# Reading the interface of a minibinder for TsaE

The target is TsaE from Nevskia, the type 1 ATPase subunit of the tRNA (adenosine(37)-N6)-threonylcarbamoyltransferase complex: MSRLTIKLADDIATEALGARLAAETASQPGGVIYLQGTLGAGKTTLARGFLRSLGVSGSIRSPTYTLIEPYRIGDQDLLHVDLYRLKHPDELEGLGLDDYPPSRCWWLVEWPECGTGFLPLASLVVRLSADGEGRLAELETTAEWPLIAARWPEIVPNLR

The starting design is an 86-residue minibinder: MRGSGGMVVKIRAKNEEDRELMERFAEKQLRQFREALRENPNVTIEAEVYFDGDEFVEKAVLLDDEGVLEVTATMDREDLIAFVRQ

Modelled complex:
């Protein structure tokens, strides 16, 4: 198990981390990223950077009321999930998520704790918290992701 | 400490086995950073590495013209060993 903790100065740095994480996913057809943190911690800002760097255009907002927002860029399926308003985890079964298998789709899941027991296993967990006027991002890989702590030299210098 | 945009790794080891392992990590990491520092000559990095129990910890401060960036990277001993042997 490895962890990488990065201090992010502002929203620009937070979006840049999102974009860098998207670049790290290029070698895999799909997977699951959990975005954890309190309201306003930067989850949607990071998700915007991720999605935009993969080619999603226009306004990118968290799907707080619809719970899911699918995207297709070329042959790549992407799924942005926000479970903030989910009342019970089993409501996930009614959302058609079987159409987006993580083996072929990248999931970005905000508020994954609200869906405990009904979400696919995360490849990467990102925990965001306030740190003065900036943020602290803790990245933790689970069983199937490359050792991210040893790769920070490739990740962090690009966050400008 | 001043350099031409270089990186310094300070090793805090409690025994020789840990020191040797962390020296191999530092040498590998310095090689990985060589090209990036050449391309970004205004960047300096100061890092400190140590074990906290069985957890390897690296704390690094990256300085450039726009400010300070702080990084903490951790991995367990088995992962560190695997990394340095790649």
């Amino acid at each position: 198990m490895s962890r990488l903790t990065i201090k992010l100065a502002d929203d620009i740095a937070t979006e840049a981390l999102g974009a860098r994480l998207a670049a790290e996913t290029a070698s895999q057809p799909g997977g699951v990223i959990y975005l954890q943190g309190t309201l306003g911690a930067g989850k949607t800002t990071l998700a915007r950077g991720f999605l935009r760097s993969l080619g999603v255009s226009g306004s990118i907002r968290s799907p707080t009321y619809t719970l899911i927002e699918p995207y297709r860029i070329g042959d790549q399926d992407l799924l942005h999930v926000d479970l903030y308003r989910l009342k019970h985890p089993d409501e996930l079964e009614g959302l058609g998520l079987d159409d987006y298998p993580p083996s072929r789709c990248w999931w970005l899941v905000e508020w994954p704790e609200c869906g405990t027991g009904f979400l696919p296993l995360a490849s990467l967990v990102v925990r965001l918290s306030a740190d003065g006027e900036g943020r602290l991002a803790e990245l933790e890989t689970t069983a199937e992701w490359p050792l991210i702590a040893a790769r920070w030299p490739e990740i962090v210098p690009n966050l400008r | 400490m001043r350099g031409s945009g270089g990186m310094v790794v300070k090793i805090r080891a409690k025994n020789e086995e840990d020191r040797e392992l962390m020296e191999r990590f530092a040498e590998k990491q310095l090689r990985q950073f060589r090209e990036a520092l050449r391309e970004n000559p205004n960047v300096t990095i100061e890092a400190e590495v140590y074990f906290d129990g069985d957890e390897f910890v690296e704390k690094a401060v990256l300085l450039d013209d726009e400010g300070v960036l702080e990084v903490t990277a951790t991995m367990d001993r088995e992962d560190l060993i695997a990394f340095v042997r790649q």

The site combines the target's N-terminal segment, M1 to K7, which is mostly strand, with a helix and its flanking loops from L147 to R160. The binder's fourth strand pairs with the target's strand through backbone hydrogen bonds, while its side chains meet a largely nonpolar surface that includes target A149, A150, W152 and V156.

All structures here are computed rather than measured, as is each verdict on whether binding rises, falls or holds. Each variant is built on the current lead, the best design so far.

## 1. Variant V71K

What happens when V71K puts a lysine in the binder's fourth strand?

The result is a predicted loss, and the starting design remains the lead. Binder V71 rests against target W152 and V156, whereas the lysine variant cannot be placed reliably on the target. A charged group is probably costly to bury between these nonpolar side chains.

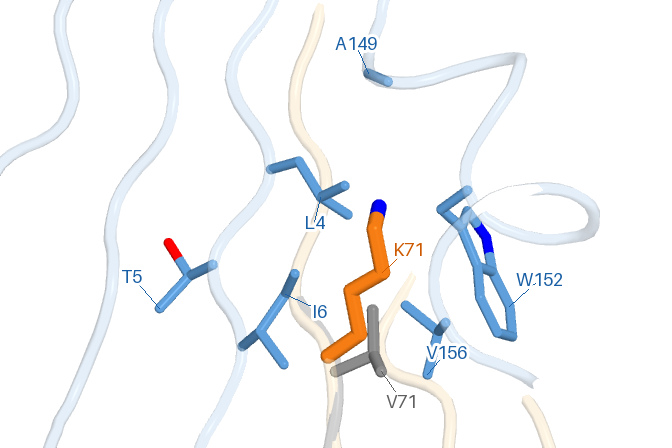
V71K is laid onto the earlier design's pose near target W152 and V156, with the old side chain gray, the new one orange and target residues blue. Throughout, dashed lines are the polar contacts of just the one model drawn; the text counts only contacts that most of the models share.

## 2. Variant D79F

How does D79F, in the binder's second helix, compare with the start?

It is superior by the score and becomes the current lead. Binder D79 hydrogen-bonds to the backbone of target M1 and touches target L147. Phenylalanine gives up that bond but spreads across target M1, S2, T142, A143 and L147, while binder D76 picks up a bond to the target's M1 backbone. Broader packing plausibly helps in this setting.

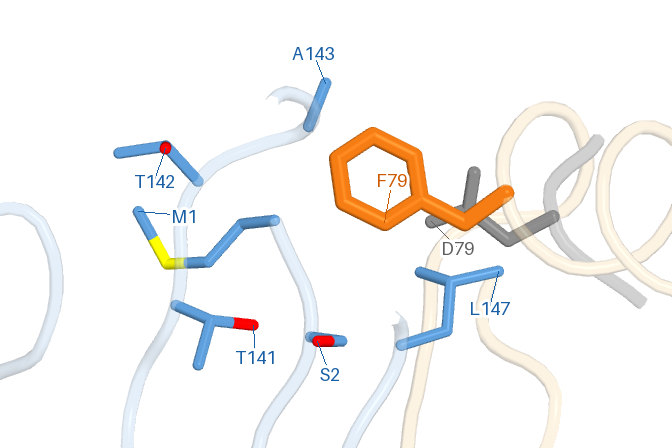
D79F is shown with target M1, S2, T142, A143 and L147.

## 3. Variant M75Y

What does M75Y do in the binder's fourth strand?

It brings a predicted loss and is set aside. Like the methionine, tyrosine contacts target S2, A149 and A150, and it adds a hydrogen bond to the target's A149 backbone. These contacts do not explain the decline, though a rigid ring may fit less comfortably than a flexible chain.

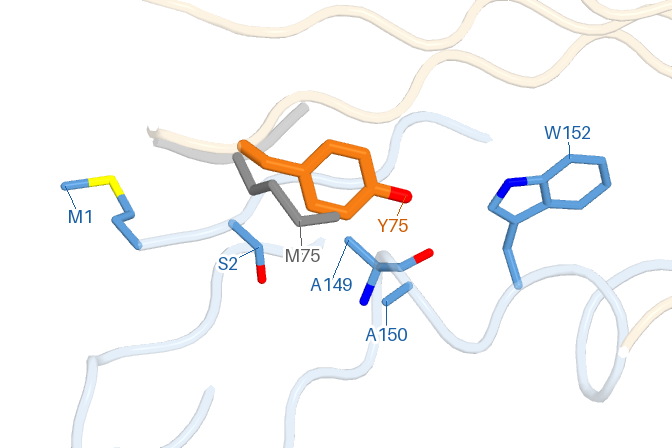
M75Y appears beside target S2, A149 and A150.

## 4. Variant T74L/F83T

How does T74L/F83T fare, altering the binder's fourth strand and second helix together?

The pair is inferior by the score, so the lead stands. Binder T74 pairs its backbone with target R3, and binder F83 lies against target L147 and A150. The variant has no dependable bound model. Leucine may support the strand less well, or threonine may leave a nonpolar patch uncovered, but the effects cannot be separated.

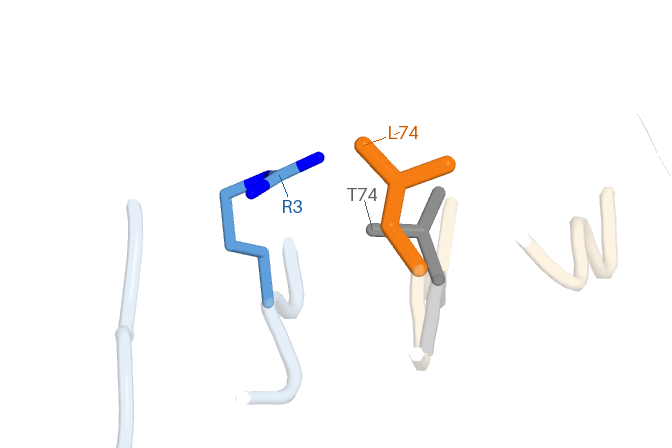
T74L is shown next to target R3.

## 5. Variant A36Y

What follows from A36Y in the binder's first helix?

A predicted gain follows, and the tyrosine is carried forward alongside F79. Alanine makes no lasting target contact, but tyrosine reaches target P157. Aromatic faces pack well against proline rings, which likely contributes.

Nearby, binder Q29 and F33 gain contact with target W152, and binder Q32 with target P153. In exchange, binder I45, M75 and F83 lose touch with target W152, A150 and L147, respectively.

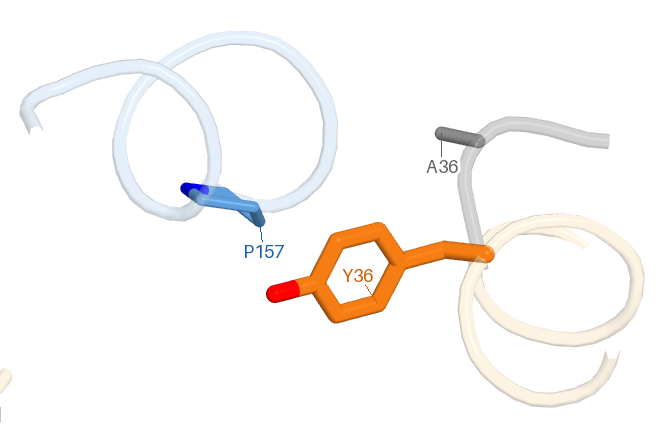
A36Y is drawn with target P157.

## 6. Variant M75Q

How does the binder respond to M75Q, a polar side chain of similar length?

This variant is inferior by the score, and methionine stays. In the current lead, binder M75 touches target S2, L147 and A149. Glutamine keeps only the last of these, although binder Q29 gains contact with target P153. Together with M75Y, this suggests that the position suits a side chain both flexible and nonpolar.

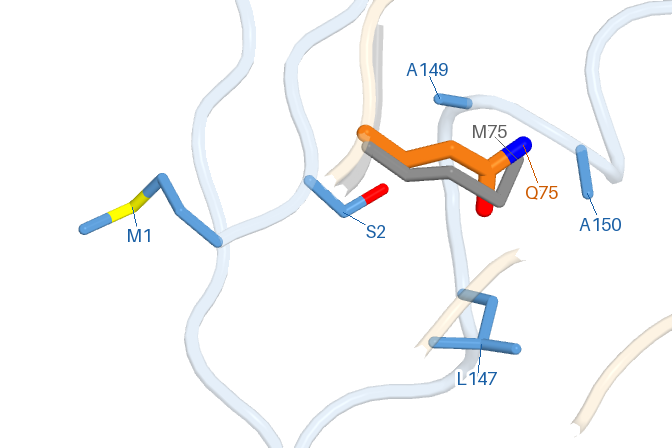
M75Q is shown among target S2, L147, A149 and A150.

## 7. Variant Y36E

What is the effect of Y36E, which exchanges the binder's ring for an acid?

The predicted loss is large, and tyrosine is retained. Binder Y36 lies on target P157, while the glutamate variant yields no trustworthy bound arrangement. A carboxylate is presumably a poor replacement for an aromatic face against proline.

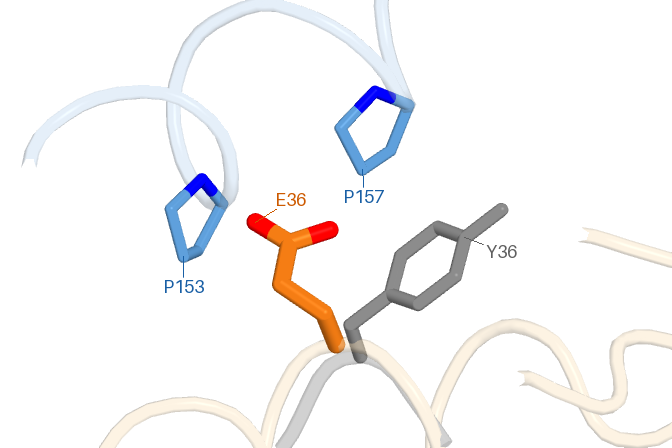
Y36E is laid onto the earlier design's pose beside target P153 and P157.

## 8. Variant E66M/F79Y

Where does E66M/F79Y rank against the current lead?

It ranks as inferior by the score, and neither substitution is kept. Binder E66, in a loop, leans on target R160, which methionine only grazes. Binder Y79 preserves the phenylalanine's contacts with target M1 and L147 and adds target A143. Removing an acid beside arginine could be the cost, but so could accommodating the new hydroxyl.

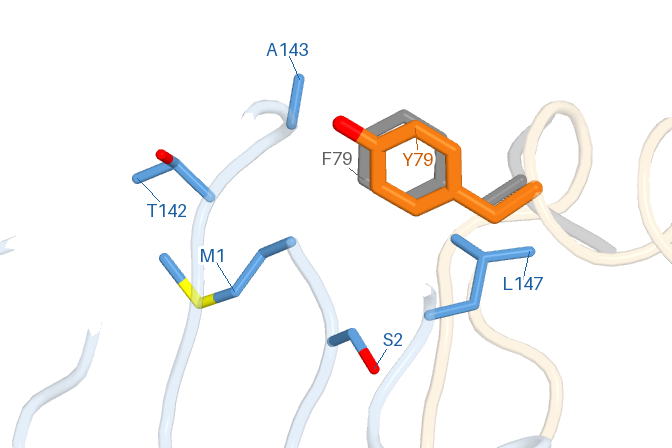
F79Y appears with target M1, A143 and L147.

## 9. Variant F79D

What happens when F79D restores the binder's original aspartate?

The reversal gives a predicted gain and becomes the current lead. Aspartate keeps contact with target L147 and recovers the hydrogen bond to the target's M1 backbone. Binder E66 also gains a salt bridge with target R160.

The opposite substitution was favored in variant 2, but the binder has since acquired Y36, and its F79 now reaches only target M1 and L147. The preference at this position may therefore depend on how the rest of the binder sits.

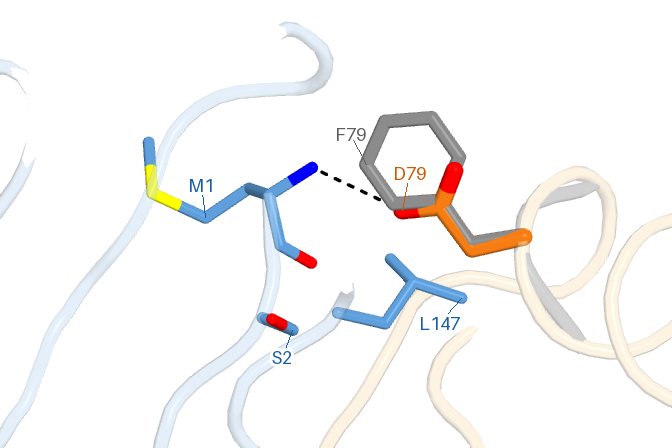
F79D is shown near target M1, S2 and L147.

## 10. Variant A60M

What does A60M, a longer side chain in the binder's third strand, produce?

It produces a large predicted loss, so alanine remains. Both residues contact target W152. With methionine, binder M75 gains target A150, but binder Q32 loses its hydrogen bond to that residue's backbone. Binder L62 and E66 also stop packing against target P157 and R160, respectively. Extra bulk against the tryptophan probably displaces the surrounding interface.

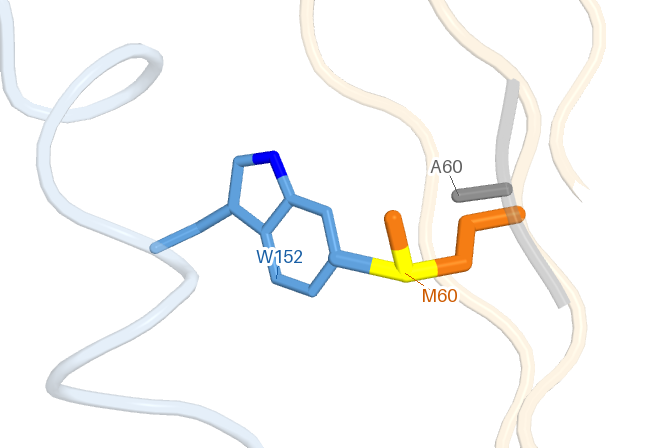
A60M is drawn beside target W152.

## 11. Variant L30M/V68P

How does L30M/V68P, in the binder's first helix and fourth strand, perform?

It is superior by the score, and both substitutions join the lead. Binder position 30 has no persistent target contact with either side chain, and position 68 only brushes target R160 before and after. A salt bridge between binder E55 and target R3 disappears. The contacts do not account for the gain, and neither substitution can be credited alone.

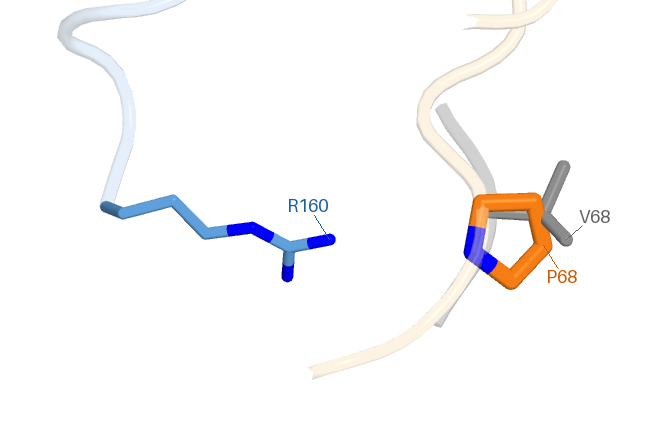
V68P is shown with target R160.

## 12. Variant E58A/V71L

What comes of E58A/V71L, which changes binder residues facing target W152?

A large predicted loss results, leaving the lead unchanged. Binder E58 both packs against target W152 and hydrogen-bonds to it, and alanine does neither. Binder L71 keeps the valine's contacts with target W152 and V156 and adds target I6.

The binder's first helix gains contacts with target P153 and P157, but binder L62, E66 and D76 lose interactions with target P157, R160 and M1, respectively. Losing the bond to the tryptophan is a plausible cause, although crowding by leucine may also matter.

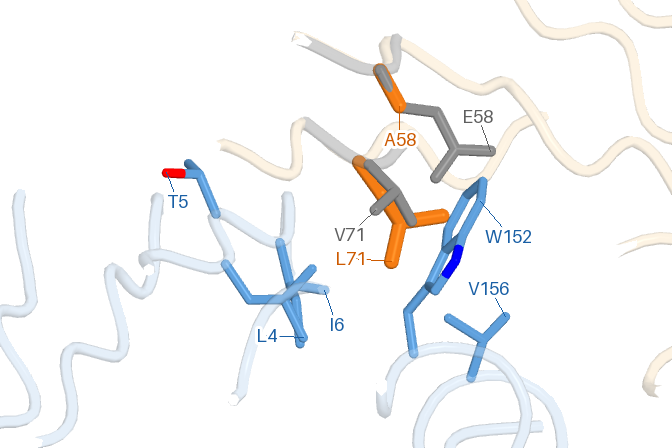
E58A/V71L appears with target I6, W152 and V156.

## 13. Variant F83Y

What does F83Y, an added hydroxyl in the binder's second helix, mean for the design?

Predicted binding is essentially unchanged, and the lead keeps phenylalanine. Binder F83 touches target A150, and tyrosine touches target L147 as well. Either ring seems able to cover this patch.

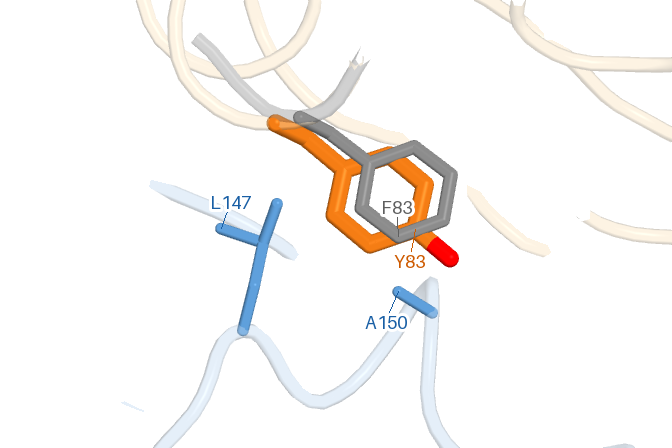
F83Y is shown beside target L147 and A150.

## 14. Variant Q32L/E58F

How does Q32L/E58F fare, making two polar binder residues nonpolar?

By the score it is far inferior, and it is dropped. Binder L32 contacts target P153 as glutamine does. Binder F58 still meets target W152 but cannot make the glutamate's hydrogen bond. Binder Q29 switches from packing against that tryptophan to hydrogen-bonding with it, and binder F33 gains target P157.

Both variants that remove binder E58 fare badly, which suggests that its carboxylate is a valuable partner for the indole NH. Neither isolates that change, however.

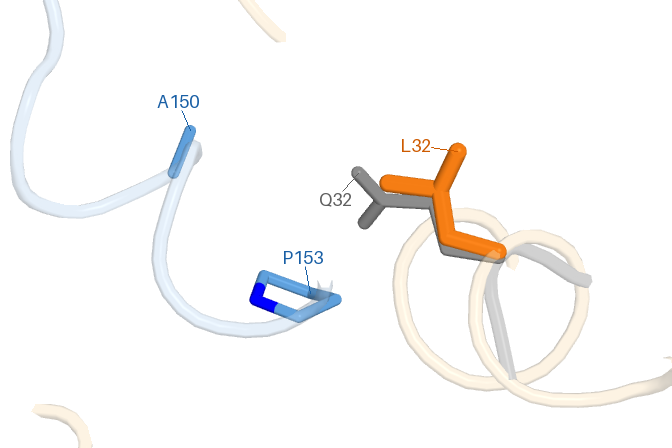
Q32L is drawn with target A150 and P153.

## 15. Variant D79N

What happens when D79N removes a charge from the binder's second helix?

The score is about level, so aspartate stays. Asparagine retains contact with target L147 but lacks the hydrogen bond to the target's M1 backbone, while binder E55 regains its salt bridge with target R3. Either the charge and bond matter little, or the bridge compensates.

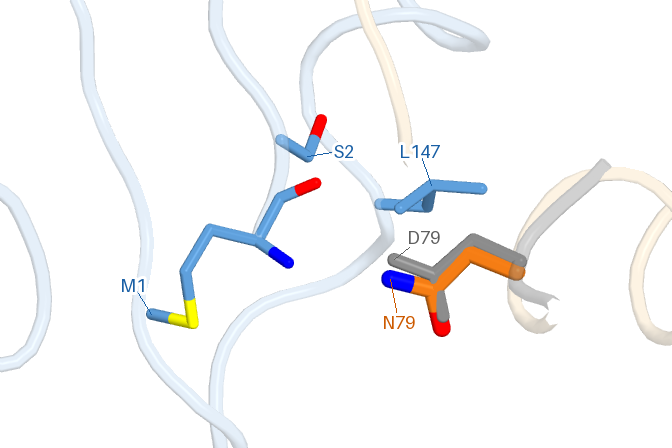
D79N is shown with target M1, S2 and L147.

## What the target favors

The best design carries L30M/A36Y/V68P and is far superior to the start by the score: MRGSGGMVVKIRAKNEEDRELMERFAEKQMRQFREYLRENPNVTIEAEVYFDGDEFVEKAVLLDDEGPLEVTATMDREDLIAFVRQ

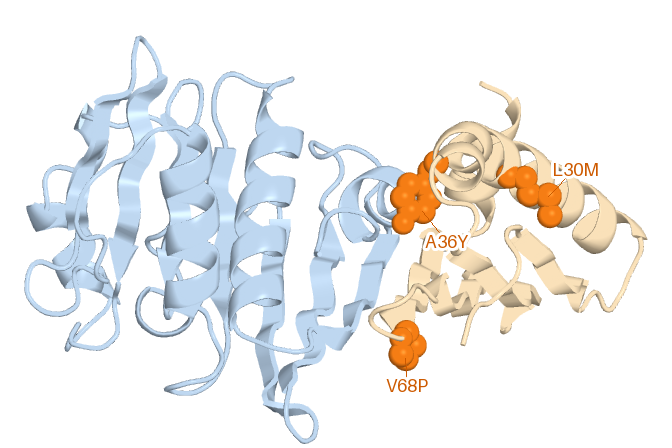
The final complex shows the target in pale blue and the binder in pale orange, with side chains that differ from the start as orange spheres.

The predictions favor a binder that pairs with the target's strand while enclosing target W152. In the final model, the backbones of binder E70, T72, T74 and D76 bond to target K7, T5, R3 and M1. Binder Q29, F33, E58, A60 and V71 surround the tryptophan, and the acidic binder residues D64 and E66 form salt bridges with target R160.

On the binder, the favored side chains are an aromatic ring at 36 for target P157, a small residue at 60, a compact nonpolar one at 71, flexible methionine at 75 and probably a hydrogen-bond acceptor at 58. Position 83 accepts phenylalanine or tyrosine, the choice at 79 depends on context, and M30 and P68 are supported only as a pair.

The predictions argue against glutamate at binder position 36, lysine at 71, added bulk at 60, and tyrosine or glutamine at 75. Less directly, they also argue against replacing binder E58 with a nonpolar residue.